# Side-chain replacements in a nanobody modelled against MJ0105

The site on MJ0105, an uncharacterized protein from Methanocaldococcus jannaschii, posed a problem of mixed chemistry. Its helices, strands and loops placed nonpolar side chains among acidic, basic and amide groups, so a binder had to cover hydrophobic surface without leaving buried polar groups unpaired. All structures and binding effects described here came from computation, not experiment.

Target sequence: MDTTRPLSWDFQSQLMSNLKILYCLNMLKLSNWYFGGIMKVYGLFGINENAINDFIENHIKTFTIINALNLETVKNLKEGDLVFITSTLREDLRNGTEGILGRVINVSLVPQMINGFEEKEIIAGRVQLEMLGFAKCVKYESIHVEITFRMY

Starting nanobody sequence: EVQLVESGGGVVQPGGSLRLSCAASGFELFEYRTAWYRQAAGIERELIASIVLETFKKYVDSVKGRFTISRDNSENTMYLQMNSLRAEDTGLYYCARLLNRDREVDYWGQGTLVTVSS

Predicted complex (target, then binder):
Amino acid sequence: MDTTRPLSWDFQSQLMSNLKILYCLNMLKLSNWYFGGIMKVYGLFGINENAINDFIENHIKTFTIINALNLETVKNLKEGDLVFITSTLREDLRNGTEGILGRVINVSLVPQMINGFEEKEIIAGRVQLEMLGFAKCVKYESIHVEITFRMY
Amino acid sequence: EVQLVESGGGVVQPGGSLRLSCAASGFELFEYRTAWYRQAAGIERELIASIVLETFKKYVDSVKGRFTISRDNSENTMYLQMNSLRAEDTGLYYCARLLNRDREVDYWGQGTLVTVSS
């Protein structure tokens, strides 16, 4: 009987699909991001417009972060976290400010030397994001942003 | 139901101006890349301007500096301001919603006719 396939392989395939969906839902909470639900995510602000345009065109990009406010956010990021990223400066954020919702693929803090002068070490954040779609800011709190977003 | 409705086309003299409007319903403009295309007689539709968010605009070289694409999210309407119009700008103008990754159009408007008569 062809209908008596081993349950284990069918279960394993369904389990992997369901775990992927459940993981997404746990990270985003279905009611918060589905059909424009409000979500609370980290924010990166004042990002260079050319970098944002490159991200839009390629759907993946590693950003180098040296701004102190953005570095505070980077210190809290881990793989899988969601980030609202925009060229709008933090002080200019308003209800309706547009940006991009990304998912962290990789994040690290690296020392960086200033060549040609005093040998000084500064900390830079490197954040690789995968683009999920476009989003709007609802309001801003510290390193977090409430956004509306619809996944495609 | 997704709809795109163009308006503002007409007859204008060379050097004149027109403002086209594209009212969107069934989706919000900020969610997608959207664009204006035009079609002259005997030519396939060509992309002339596109916009992502409010700030990331692209133009074909033949309209750069003369045409401006924009959006008003509160009215869910996209615009094309056309200045310094030329005879070769004559054609049907369509607004379009694009799939972000492939730049393929998934919905077209009905088109609005622009005639630049000399």
């Amino acid at each position: 009987m062809d209908t008596t396939r081993p349950l284990s392989w069918d279960f394993q395939s369904q389990l992997m699909s369901n775990l992927k969906i459940l993981y997404c839902l746990n990270m985003l909470k279905l009611s918060n991001w589905y059909f424009g639900g409000i979500m609370k995510v980290y924010g990166l602000f004042g990002i260079n417009e050319n970098a944002i345009n490159d991200f839009i065109e390629n759907h993946i990009k590693t950003f180098t972060i040296i701004n102190a406010l953005n570095l505070e956010t980077v210190k809290n990021l881990k793989e899988g976290d969601l980030v609202f990223i925009t060229s709008t400066l933090r002080e200019d954020l308003r209800n309706g400010t547009e940006g991009i919702l990304g998912r962290v693929i990789n994040v690290s803090l690296v020392p960086q030397m200033i060549n040609g002068f005093e040998e000084k070490e500064i900390i830079a954040g490197r954040v690789q994001l995968e683009m999920l779609g476009f989003a709007k800011c609802v309001k801003y709190e510290s390193i977090h942003v409430e956004i509306t977003f619809r996944m495609y | 139901e997704v709809q795109l409705v163009e308006s503002g086309g007409g007859v204008v003299q060379p050097g004149g101006s027109l403002r086209l409007s594209c009212a969107a319903s069934g989706f919000e403009l900020f969610e997608y890349r959207t664009a204006w295309y035009r079609q002259a007689a005997g030519i396939e539709r060509e992309l002339i301007a596109s916009i992502v968010l409010e700030t990331f605009k692209k133009y074909v070289d033949s309209v750069k500096g003369r045409f401006t694409i924009s959006r008003d999210n509160s009215e869910n309407t996209m615009y094309l301001q056309m200045n310094s119009l030329r005879a070769e700008d004559t054609g049907l103008y369509y607004c379009a919603r694009l799939l972000n990754r492939d730049r393929e159009v998934d919905y077209w408007g009905q088109g609005t006719l622009v005639t630049v008569s000399s």

Residues were numbered sequentially along each chain, not by an antibody scheme. Every replacement was made in the binder, and each design was compared with the parent sequence, the best obtained up to that point.

## 1. F30W, N100L and E104A

Binder F30 in CDR1 lay against target F134, A135 and K136. In CDR3, binder N100 touched target F134, while binder E104 had no stable partner. Together, F30W, N100L and E104A were expected to enhance affinity greatly, and this design became the parent sequence.

The tryptophan additionally reached target T148 and F149, and the leucine added target M131 and Y152. Broader nonpolar coverage around target F134 probably helped, although no single replacement could be credited.

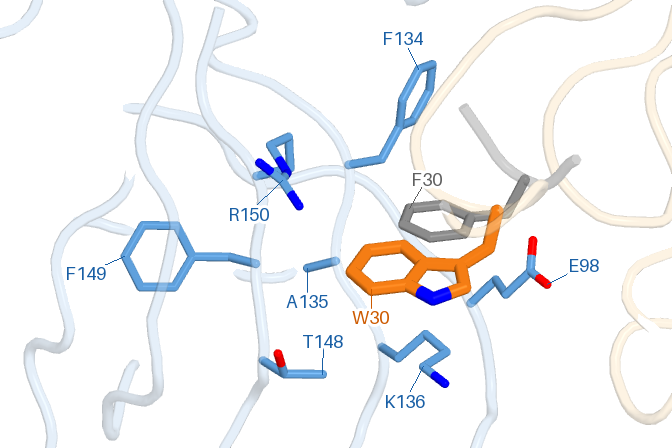
F30W beside target F134, A135, K136, T148 and F149, with the old side chain gray, the new one orange and target residues blue. Each close-up shows one of several predicted models, with close polar atoms joined by dashes; the text counts only contacts that most of the models share.

## 2. E31T

E31T replaced a CDR1 glutamate that formed a salt bridge with target R150 and a backbone hydrogen bond to target Y152. The replacement was predicted to be neutral and was not kept.

Threonine preserved the backbone bond and still lay against target R150. Binder E28 took over the salt bridge, which may explain why the charge was dispensable.

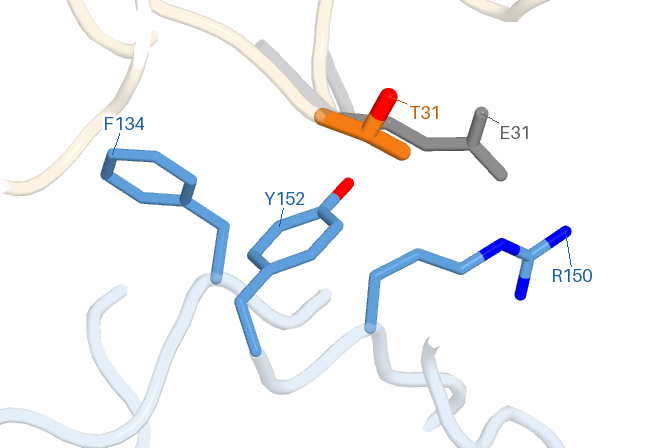
E31T with target F134, R150 and Y152.

## 3. E31T, F56I and R103G

This design combined E31T with F56I and R103G. Binder F56 in CDR2 had covered target helix residues E49, I52, N53 and I56, while binder R103 in CDR3 held target E57 through a salt bridge and a hydrogen bond to its backbone. By the model, binding was about as likely as before, and the parent sequence stood.

The smaller isoleucine no longer reached target I56, and glycine made no lasting contact. New links from binder E28 to target R150 and from binder R33 to target N53 may have offset these losses.

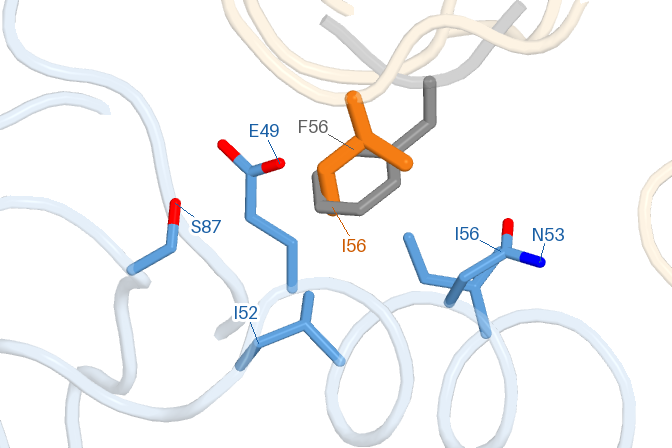
F56I with target E49, I52, N53 and I56.

## 4. E31T, D102G and R103G

Here E31T and R103G were joined by D102G, which removed a CDR3 aspartate lacking any steady target contact. The modelled interface neither improved nor deteriorated appreciably, and the design was set aside.

Neither glycine engaged the target. Binder T31 gained another hydrogen bond to target Y152 and binder E54 paired with target R94, possibly compensating for the missing arginine.

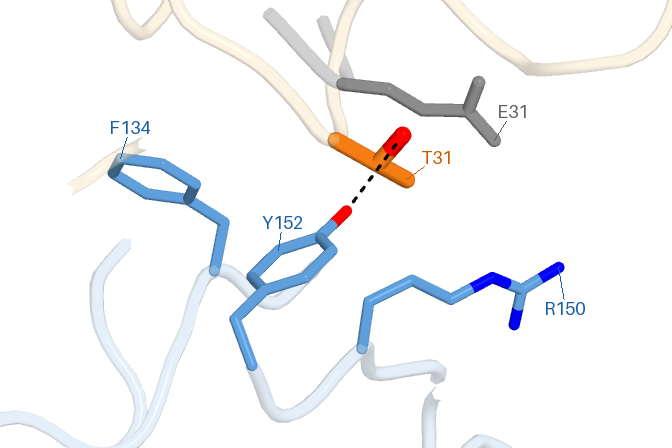
E31T near target F134, R150 and Y152.

## 5. L53W

L53W enlarged a CDR2 leucine that rested on target strand residues E98, G99, I100 and F134. It was predicted to be strongly deleterious and was discarded.

Tryptophan contacted target I52 and I56 but left target F134, and the salt bridge between binder R33 and target E57 disappeared. The bulky ring probably could not fit between helix and strands without disturbing its neighbors.

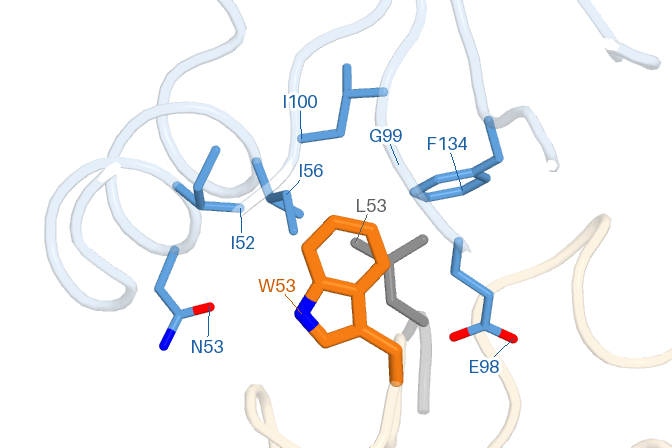
L53W among target I52, I56, E98, G99, I100 and F134.

## 6. F56I, L100N and R103G

F56I and R103G were next combined with L100N, which removed the leucine touching target M131, F134 and Y152. The modelled interface deteriorated slightly, leaving the parent sequence in place.

Asparagine kept target F134 and made a backbone hydrogen bond to target H59, but lost the leucine's other partners. Since F56I and R103G had been tolerated in design 3, reduced nonpolar contact at binder position 100 was a plausible cause, although that design also carried E31T.

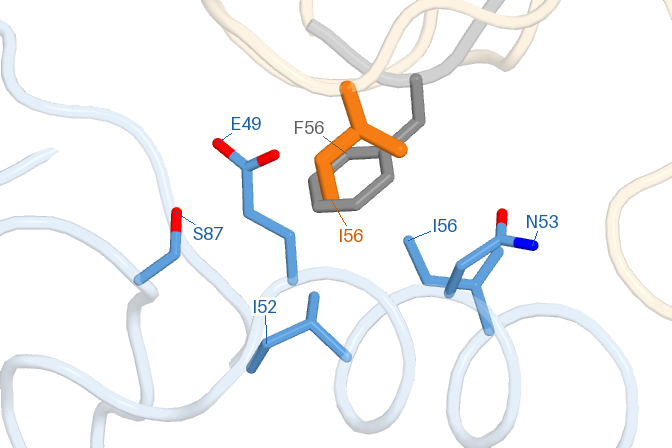
F56I beside target E49, I52, N53 and I56.

## 7. Y32W, L99N and R101L

Binder Y32 in CDR1 leaned on target Y152. In CDR3, binder L99 grazed target N32, and binder R101 grazed target H59, M131 and Y152. With Y32W, L99N and R101L, the nanobody was less likely to bind, by the model, and none was retained.

Tryptophan added target Y34, and both new CDR3 residues met target K29. Meanwhile, binder F56 lost target E49 and I52, suggesting that peripheral contacts came at the expense of packing on the helix.

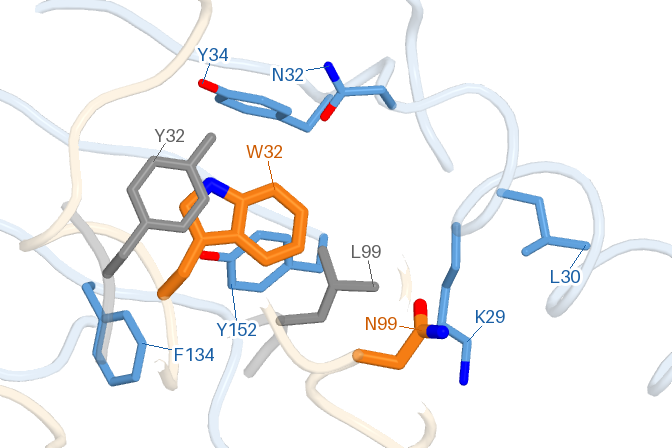
Y32W and L99N with target K29, N32, Y34 and Y152.

## 8. E31T, F56I and D102G

E31T, F56I and D102G altered the glutamate paired with target R150, the phenylalanine on the target helix and the unengaged CDR3 aspartate. The combination was predicted to be beneficial and became the parent sequence.

Threonine and isoleucine made the same contacts as in design 3, while glycine brushed target E57. Binder E28 again paired with target R150, and binder R33 bonded to target N53. Unlike designs 3 and 4, this one kept binder R103, so a positive charge near target E57 may have allowed a net gain.

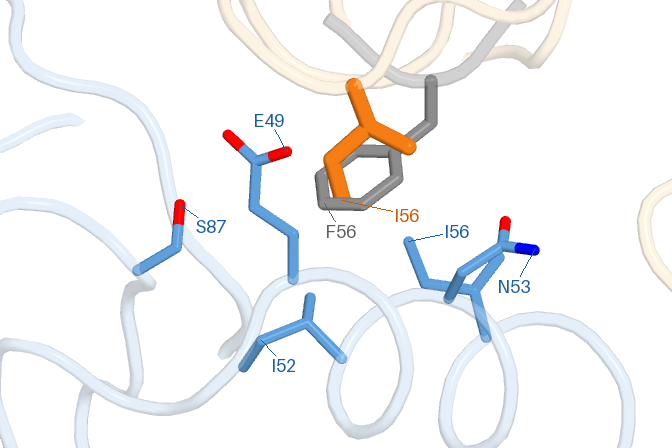
F56I alongside target E49, I52, N53, I56 and S87.

## 9. R33Y, E54K and L100H

Binder R33 in CDR1 bonded to target N53 and E57, and binder L100 touched target F134 and Y152. Binder E54 in CDR2 paired with target R94 and made backbone hydrogen bonds with target E98, despite their like charges. R33Y, E54K and L100H together were expected to reduce affinity and were not adopted.

Tyrosine kept a hydrogen bond to target N53, and histidine formed one to target Y152. Lysine removed the like-charge pairing, but losing the two replaced residues' salt bridges probably outweighed that relief.

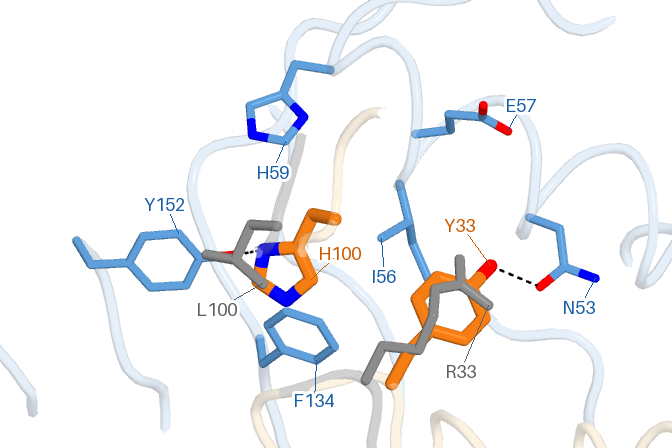
L100H and R33Y with target N53, I56, E57, F134 and Y152.

## 10. L53F

L53F replaced the leucine now nestled against target I56, E98, G99, I100 and F134. The modelled interface deteriorated sharply, so leucine stayed.

Phenylalanine touched the same residues, so its own contacts did not explain the result. Binder R33 lost its bond to target N53 and binder E54 its bridge to target R94, suggesting that, in this background, the ring displaced nearby polar groups.

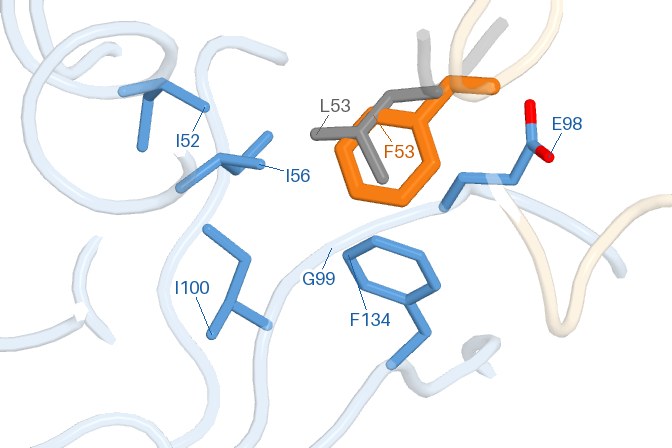
L53F among target I56, E98, G99, I100 and F134.

## 11. R33L, V52L and E54Y

R33L and E54Y removed charged partners of target E57 and R94, while V52L enlarged a CDR2 valine lying against target I56 and F134. The set was predicted to be very harmful and was dropped.

The nanobody could not be placed reliably, so no new contacts could be assigned. Lost charge pairing and crowding were both possible causes.

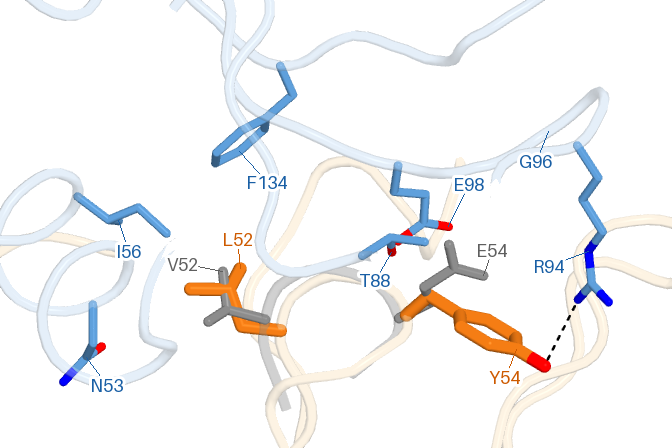
E54Y and V52L with target I56, R94, E98 and F134.

## 12. L53F, T55Q and L100F

L53F returned with T55Q and L100F. Binder T55 in CDR2 had hydrogen-bonded to target S87, and binder L100 had touched target F134 and Y152. The combination was predicted to be neutral, and the parent sequence was unchanged.

Glutamine kept the bond and added contact with target E49. Binder F100 spread across target H59, M131, L132, G133, F134 and Y152. These additions apparently offset the cost of L53F, although their separate contributions were unresolved.

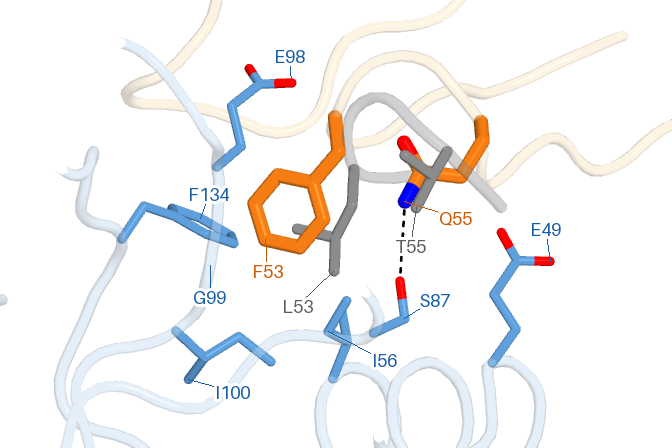
L53F and T55Q with target E49, S87, E98, I100 and F134.

## 13. Y32N

Y32N shortened a CDR1 tyrosine that only skimmed target F134 and Y152. This replacement was expected to enhance affinity and entered the parent sequence.

Asparagine itself made only marginal contact with target F134. However, binder T31 settled onto that residue while losing its backbone bond to target Y152, and binder L100 gained target I56 and H59. Removing an underused ring may have let both loops seat more closely.

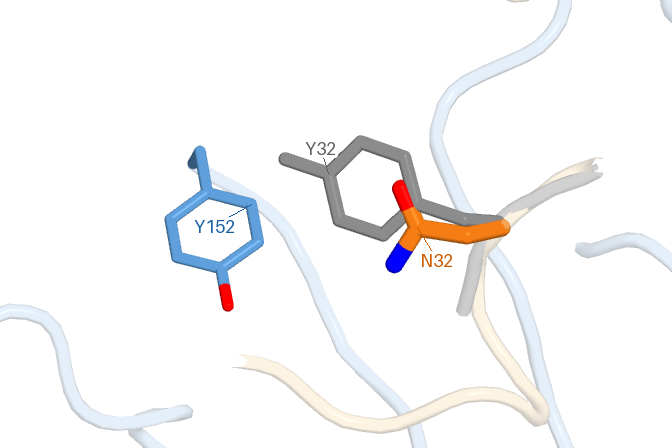
Y32N near target Y152.

## 14. T31F, I56H and L100N

Binder T31 touched target F134 and R150, binder I56 covered target E49, I52 and N53, and binder L100 met target I56, H59 and F134. T31F, I56H and L100N made binding far less likely, by the model, and were rejected.

The nanobody shifted on the target. Phenylalanine and asparagine reached target W33, and histidine bonded to target N53 and E57, but binder L53 lost target E98 and G99. The new bonds probably could not repay the disruption of central packing.

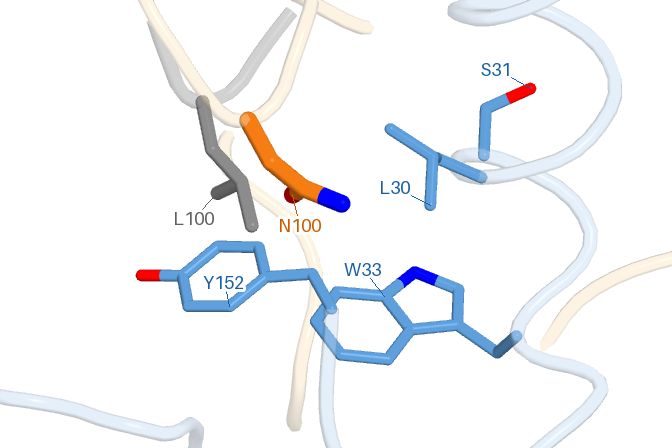
L100N with target L30, S31, W33 and Y152, the old binder superimposed on the new pose.

## 15. R101Y

R101Y replaced a CDR3 arginine that lay against target H59 and hydrogen-bonded to the backbone of target N58. It was predicted to be harmless but offered no clear gain, and arginine was kept.

Tyrosine retained target H59 and added target N26. New contacts from binder V2, G26 and F27 to target S31 may have balanced the packing lost by binder L53 and L100.

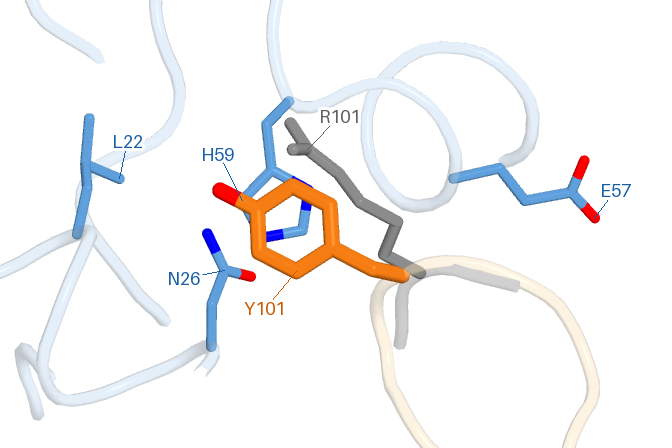
R101Y with target L22, N26, E57 and H59, the old binder overlaid on the new pose.

## 16. W30Y

W30Y reduced the size of the CDR1 ring covering target F134, A135, K136 and R150. The replacement was predicted to be deleterious and was not carried forward.

Tyrosine gained target E98 but lost target A135, and binder R103 lost its salt bridge to target E57. The broader indole probably suited this strand surface better, consistent with design 1.

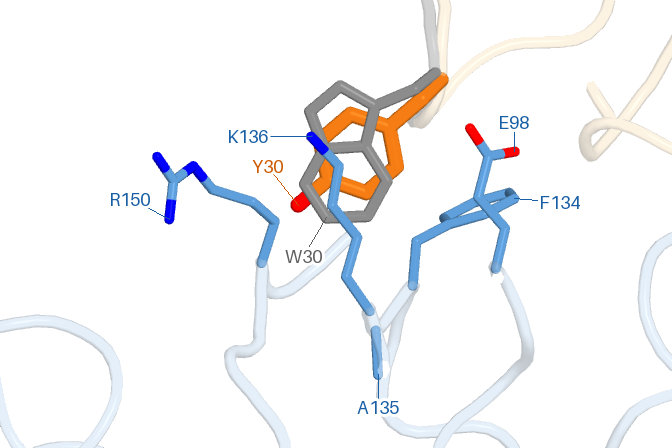
W30Y with target E98, F134, A135, K136 and R150.

## The resulting design and the preferences of the site

Design 13 was the best overall. It carried F30W, E31T, Y32N, F56I, N100L, D102G and E104A, had a confidently modelled interface, and was predicted to be far more likely to bind than the starting nanobody.

Final sequence: EVQLVESGGGVVQPGGSLRLSCAASGFELWTNRTAWYRQAAGIERELIASIVLETIKKYVDSVKGRFTISRDNSENTMYLQMNSLRAEDTGLYYCARLLLRGRAVDYWGQGTLVTVSS

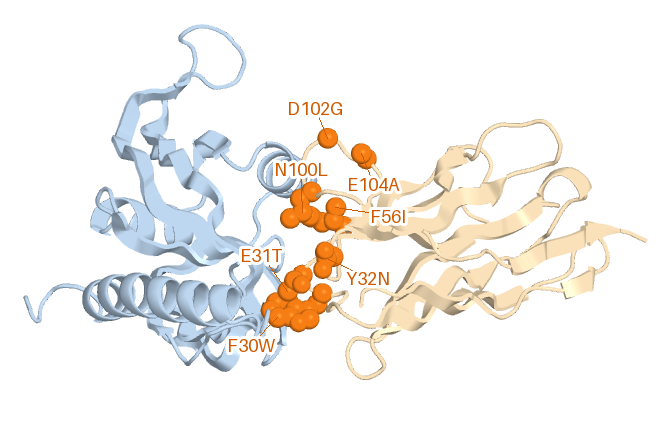
The final complex, with the target pale blue, the binder pale orange and side chains differing from the start as orange spheres.

The predictions favored a nonpolar center around target F134, built from binder tryptophan at position 30, compact aliphatic residues at 52 and 53, and a hydrophobic residue such as leucine at 100. Isoleucine at binder position 56 sufficed to cover the target helix. Around this center, the preferred design matched charges, with binder R33 and R103 facing target E57, binder E54 facing target R94, binder E28 facing target R150, and binder framework R71 facing target E98. A small polar residue was favored at binder position 32, while positions 31 and 101 tolerated threonine and tyrosine, respectively.

The predictions argued against introducing an aromatic ring alone at binder position 53 or shrinking the ring at 30. Less directly, because the evidence came from combined replacements, they also disfavored asparagine at 100, added bulk at 32, and removal of the charges at 33 and 54.